# Shaping a minibinder against the adaptor protein MecA

The starting design is a 92-residue helical minibinder, modelled against MecA from Oscillospiraceae. All structures and binding outcomes here are computational estimates, and none has been measured.

Target sequence: MFVLEIKRLSELEIKIILNEKDMRIMNISFTDFEKNSPRSEEFLSELMFILRETGLIKISEGNIEVDVALTGAGTINIYFRLPKGETRRTTELAIIAADPDELISKAAEIHKSYADKITKNGLYELPSGHALIFTIGYAHSTVAKKAQLKACTADSVLINKIKEYSPLVSDTPFDKLNFLS

Starting design: MKKKKFSELTKEEIEEIVNKQIEKVGGVKYPKESNPANVLIKLSKLMGDLEYDEAVEMAEILVEIAKKNPDIPLEKFAERGYLMFMAKKAKQ

The binder's fourth helix makes most of the contacts, lying across MecA's helical residues I25, M26, F43 and I50 and reaching its N-terminal L4 and I6. Binder residues K68, K76, E79 and R80 form salt bridges, while L46 and M47 touch the target from helix 2. Each step changes the baseline, the best design so far, and is compared with it.

## M86K

What happens with lysine at position 86 in helix 4?

Prediction: M86K is expected to reduce affinity. Like methionine, lysine packs against MecA's L4, and it adds a hydrogen bond to that residue's backbone. However, binder L83 loses contact with MecA's F43, which may offset the new bond.

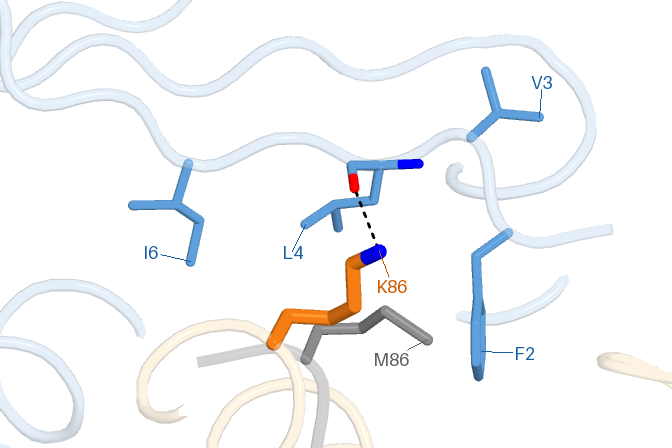
M86K beside MecA's F2, V3, L4 and I6, with the old side chain gray, the new one orange and target residues blue. In every panel, a dashed line is a polar contact in that particular model; only those that persist from model to model count as bonds in the text.

## E79Y

How does tyrosine fare at position 79 in helix 4?

Prediction: E79Y is a much poorer predicted binder, with no reliable placement on the target. The glutamate rests against MecA's M26 and pairs with its R39. A rigid ring may fit badly where that flexible chain lies.

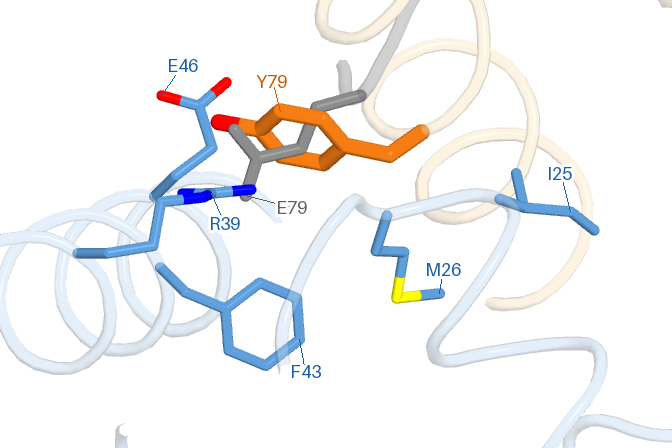
E79Y near MecA's M26, R39 and F43.

## K76R/R80V/Y82E

What do these three changes in helix 4 do?

Prediction: The variant is far inferior by the score, and its docking is uncertain. K76R keeps its charge, but valine cannot reproduce R80's salt bridge to MecA's E46. Glutamate replaces a ring that covers the target's L4, I25 and M26. Either could hurt, and the step cannot separate them.

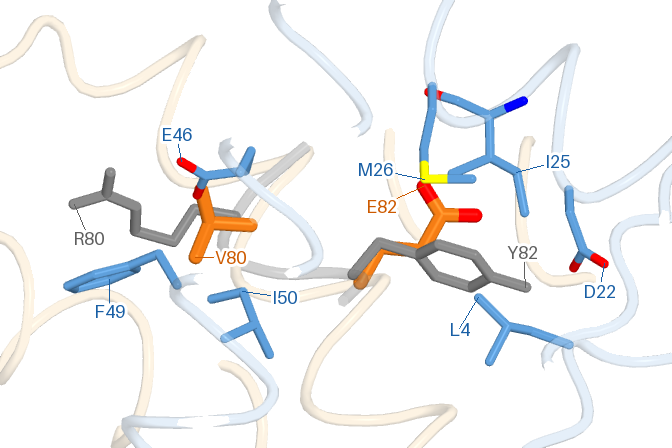
R80V and Y82E laid onto the earlier pose, near MecA's L4, M26, E46 and I50.

## E79M/R80E/Y82V

What follows from methionine, glutamate and valine at these helix 4 positions?

Prediction: A large drop in affinity is expected, and no dependable complex emerges. R80E would put a negative charge near MecA's E46, E79M gives up the pairing with its R39, and Y82V shrinks a packing side chain. Their individual effects are unknown.

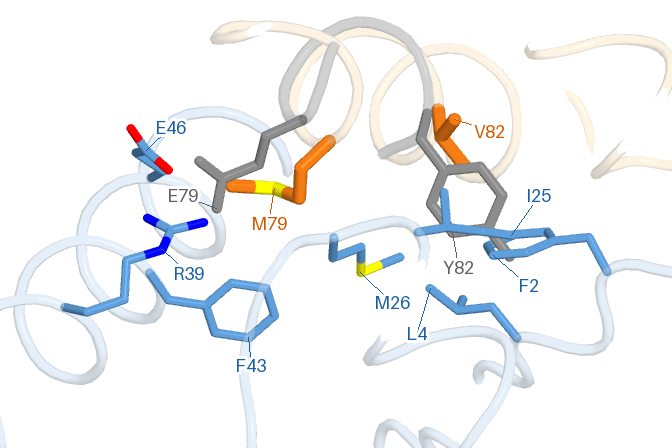
Y82V and E79M near MecA's L4, I25, M26 and R39.

## E79N

How does asparagine compare with glutamate at position 79?

Prediction: E79N is far inferior by the score. Asparagine is shorter and neutral, and may reach poorly across MecA's M26 toward R39. With no trustworthy pose, that remains an inference.

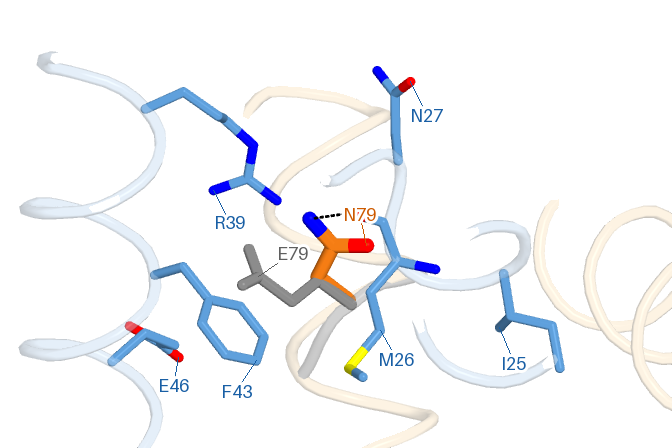
E79N near MecA's M26, N27 and R39.

## L46Y/K68R/A87E

What comes of one change each in helices 2, 3 and 4?

Prediction: The combination is expected to reduce affinity sharply, and the binder finds no clear position. In the baseline these residues meet MecA's I25, E53 and T54, respectively. Glutamate may crowd the largely nonpolar spot that alanine occupies, though the other changes could contribute.

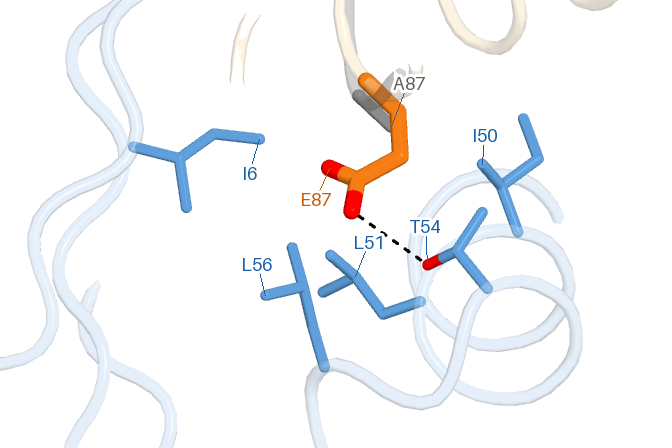
A87E near MecA's I50, T54 and L56.

## E79R/R80K/G81I

What is the effect of changing three consecutive residues in helix 4?

Prediction: This is a far poorer predicted binder, without a credible pose. E79R reverses the charge facing MecA's R39, and R80K shortens the partner of its E46. G81 has no steady target contact, so isoleucine there might disturb the binder's own packing. No single cause is established.

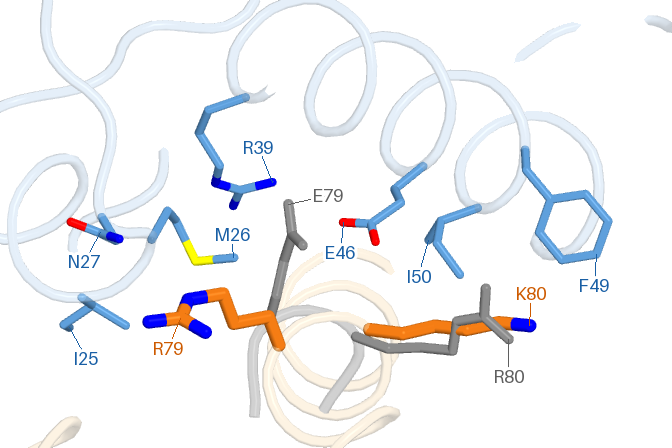
E79R and R80K near MecA's M26, R39, E46 and F49.

## L46M/M84K/K91F

How does the design respond to one change in helix 2 and two in helix 4?

Prediction: It is inferior by the score. Binder M46 still touches MecA's I25, and K84 turns a glancing contact into a salt bridge with its E53. F91 packs against the target's I6 and L56 but drops lysine's hydrogen bond to the T54 backbone. Binder R80 also leaves MecA's F49, so the losses may outweigh the gains.

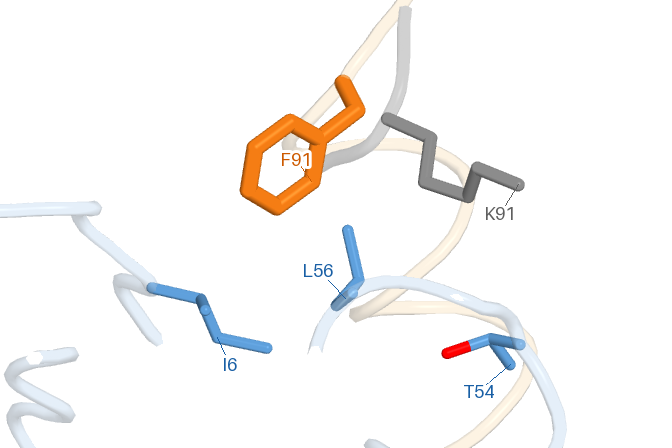
K91F beside MecA's I6, T54 and L56.

## L46R/K68Y/A90K

What happens when these changes in helices 2, 3 and 4 come together?

Prediction: Affinity is expected to fall steeply, and the complex is poorly defined. Tyrosine cannot keep K68's salt bridge with MecA's E53. Long, charged side chains also replace the nonpolar ones touching the target's I25 and I6. Which change matters is unresolved here.

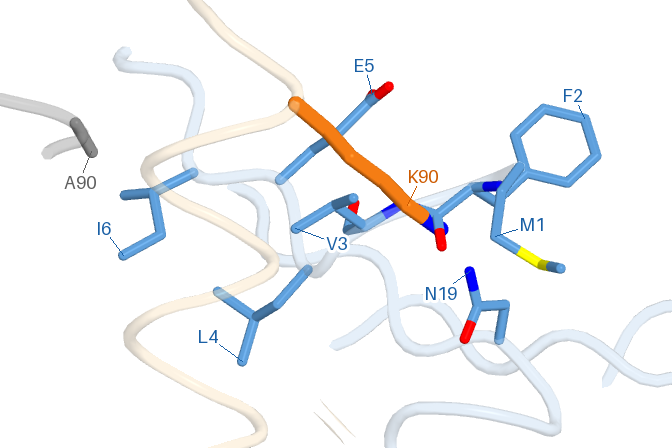
A90K laid onto the earlier pose, near MecA's L4, E5 and I6.

## K76T

What does threonine do at position 76 in helix 4?

Prediction: K76T is a poorer predicted binder. Lysine forms salt bridges with MecA's E42 and E46, whereas the short, neutral threonine only grazes E42. Losing those charge pairs is the likely cost.

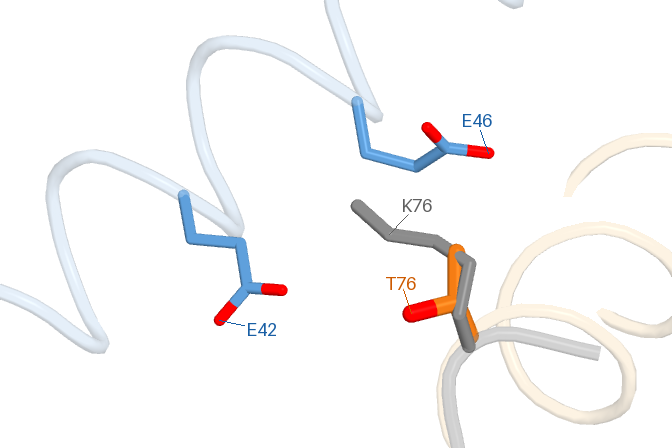
K76T beside MecA's E42 and E46.

## L46I/L83F/A87I

How do three swaps among nonpolar residues fare?

Prediction: The variant is far inferior by the score, with no settled binding mode. L46I reshapes the contact with MecA's I25. The other two add bulk where binder L83 meets the target's M26, F43 and I50 and binder A87 meets its T54. Crowding is plausible but unproven.

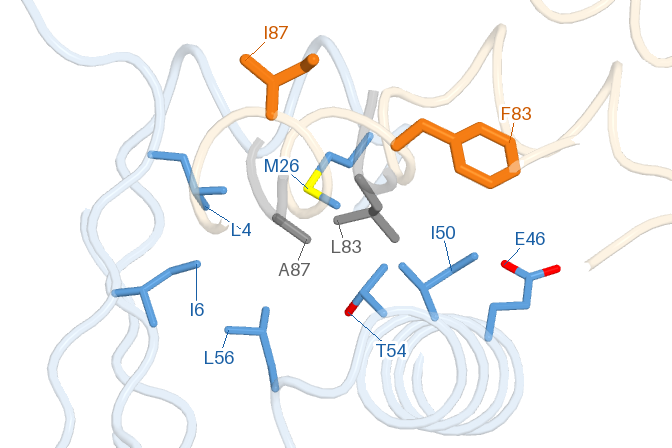
L83F and A87I near MecA's M26, I50 and T54.

## R80K/Y82L/A87N

What results from this trio in helix 4?

Prediction: The changes are expected to reduce affinity greatly, leaving the pose in doubt. Lysine may not match R80's contacts with MecA's E46, F49 and I50. Leucine lacks Y82's hydroxyl for bonding to the target's D22, and asparagine adds polar bulk by its T54. Their effects cannot be told apart.

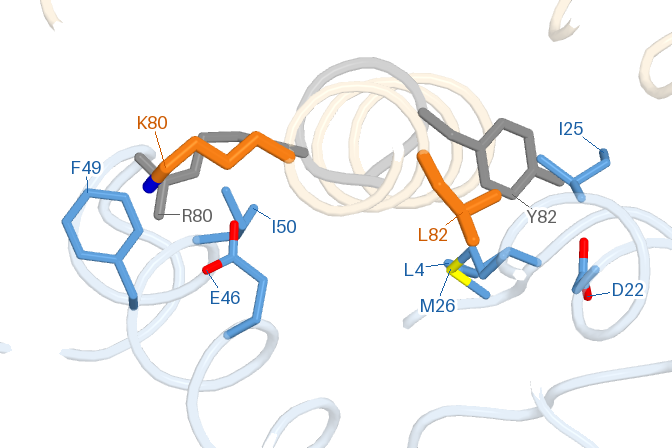
Y82L and R80K laid onto the earlier pose, near MecA's D22, M26, E46 and F49.

## L46R

What does arginine at position 46 in helix 2 do alone?

Prediction: L46R is expected to enhance affinity, and it becomes the baseline. Arginine keeps leucine's packing against MecA's I25 and adds a hydrogen bond to that residue's backbone. Its long stem and polar tip appear to suit this spot. The poor result of L46R/K68Y/A90K therefore probably involves the other changes.

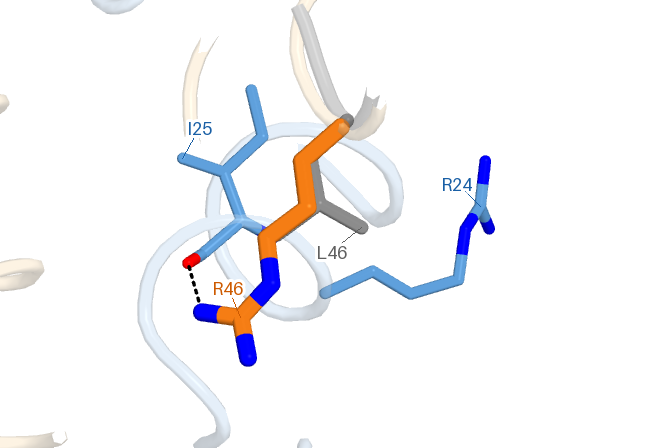
L46R beside MecA's R24 and I25.

## E79R/Y82L/M86K

What happens when these helix 4 changes join L46R?

Prediction: The variant is a better predicted binder, and all three changes carry forward. Binder L82 now packs on MecA's F2 and M26, giving up tyrosine's contacts with L4, D22 and I25. Binder K86 adds the target's F2 to methionine's contacts with V3 and L4, and hydrogen-bonds to the V3 backbone. R79 stays on MecA's M26 but sits near the like-charged R39, so the old salt bridge is dispensable here.

In helix 2, R46 trades its hydrogen bond to MecA's I25 for a backbone-to-backbone bond with F2, while M47 leaves the target's K21 and I25. A closer hold on MecA's N-terminus may explain the gain. No change earns the credit alone, and each has appeared in a poorer variant.

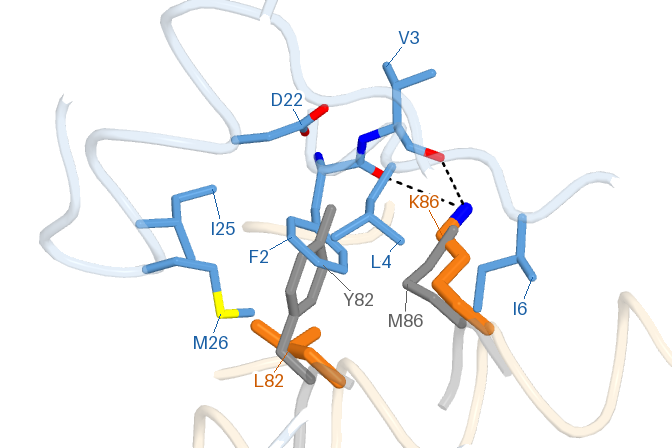
Y82L and M86K beside MecA's F2, V3, L4 and M26.

## L83M

How does methionine compare with leucine at position 83 in helix 4?

Prediction: L83M is far inferior by the score. Methionine keeps leucine's contacts with MecA's M26, E46, L47 and I50 and also reaches L4. Binder K86 gains the target's I6 but loses V3, while binder R46 and L82 lose their bond and packing with F2. The longer side chain may unsettle the N-terminal arrangement.

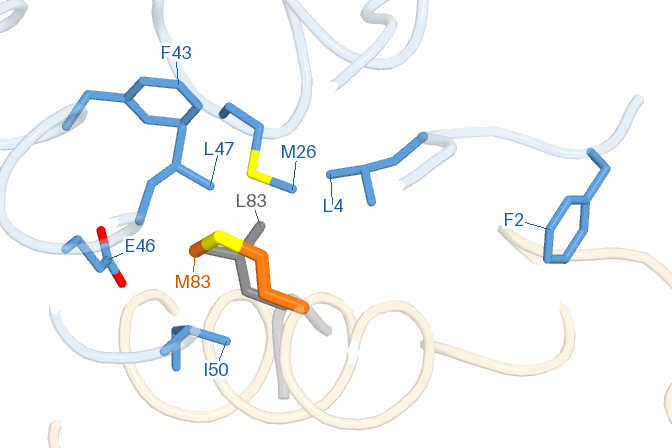
L83M among MecA's L4, M26, L47 and I50.

## K88H

What does histidine do at position 88 in helix 4?

Prediction: K88H is a much poorer predicted binder, with no convincing pose. The lysine only brushes MecA's T54, so its contacts do not explain the loss.

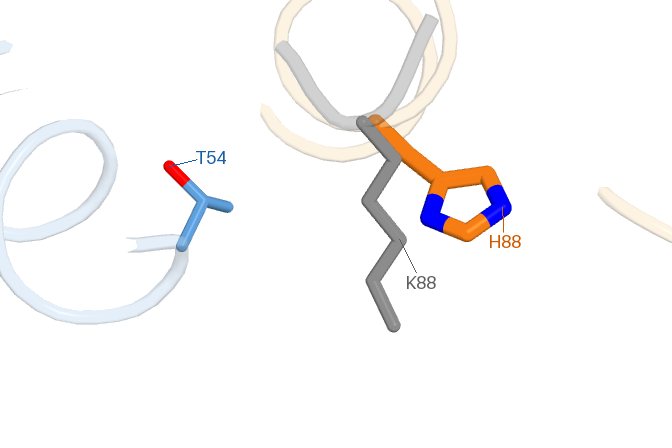
K88H near MecA's T54.

## The overall best design

The best design carries L46R/E79R/Y82L/M86K. It is far superior to the start by the score, and its interface is predicted with confidence.

Final design: MKKKKFSELTKEEIEEIVNKQIEKVGGVKYPKESNPANVLIKLSKRMGDLEYDEAVEMAEILVEIAKKNPDIPLEKFARRGLLMFKAKKAKQ

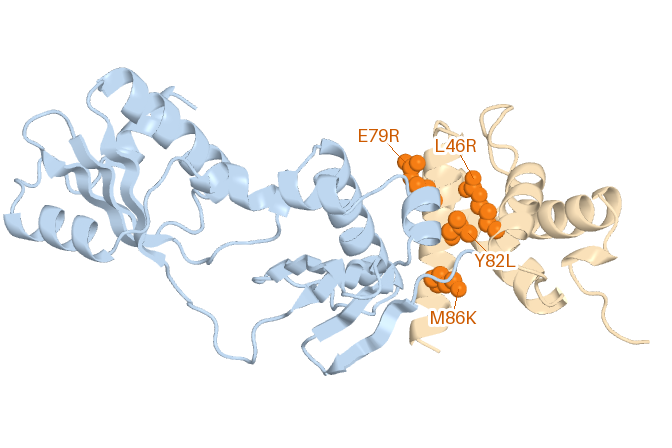
The final complex, with MecA pale blue, the binder pale orange and side chains that differ from the start as orange spheres.

## What MecA wants from a binder

The predictions favor a helix with leucine at binder position 83, seated against MecA's M26, L47 and I50. They also favor engaging the target's N-terminal F2, V3 and L4, achieved here by L82 and K86 together with R46 and M47. At binder positions 46 and 86, long side chains with polar tips can combine packing with hydrogen bonds to the target's backbone, although K86 is favored only in combination.

Positive charges suit MecA's acidic helix: binder R80 pairs with E46 and K68 with E53, and lysine beats threonine at position 76 in the starting design. Binder position 79 appears to need a long, flexible chain over MecA's M26 more than a particular charge.

The predictions argue against tyrosine or asparagine at 79, methionine at 83 and histidine at 88. Replacing R80 or enlarging A87 or A90 also looks risky, though these were tried only alongside other changes. An added contact is no guarantee of a better predicted binder, especially when others are lost nearby.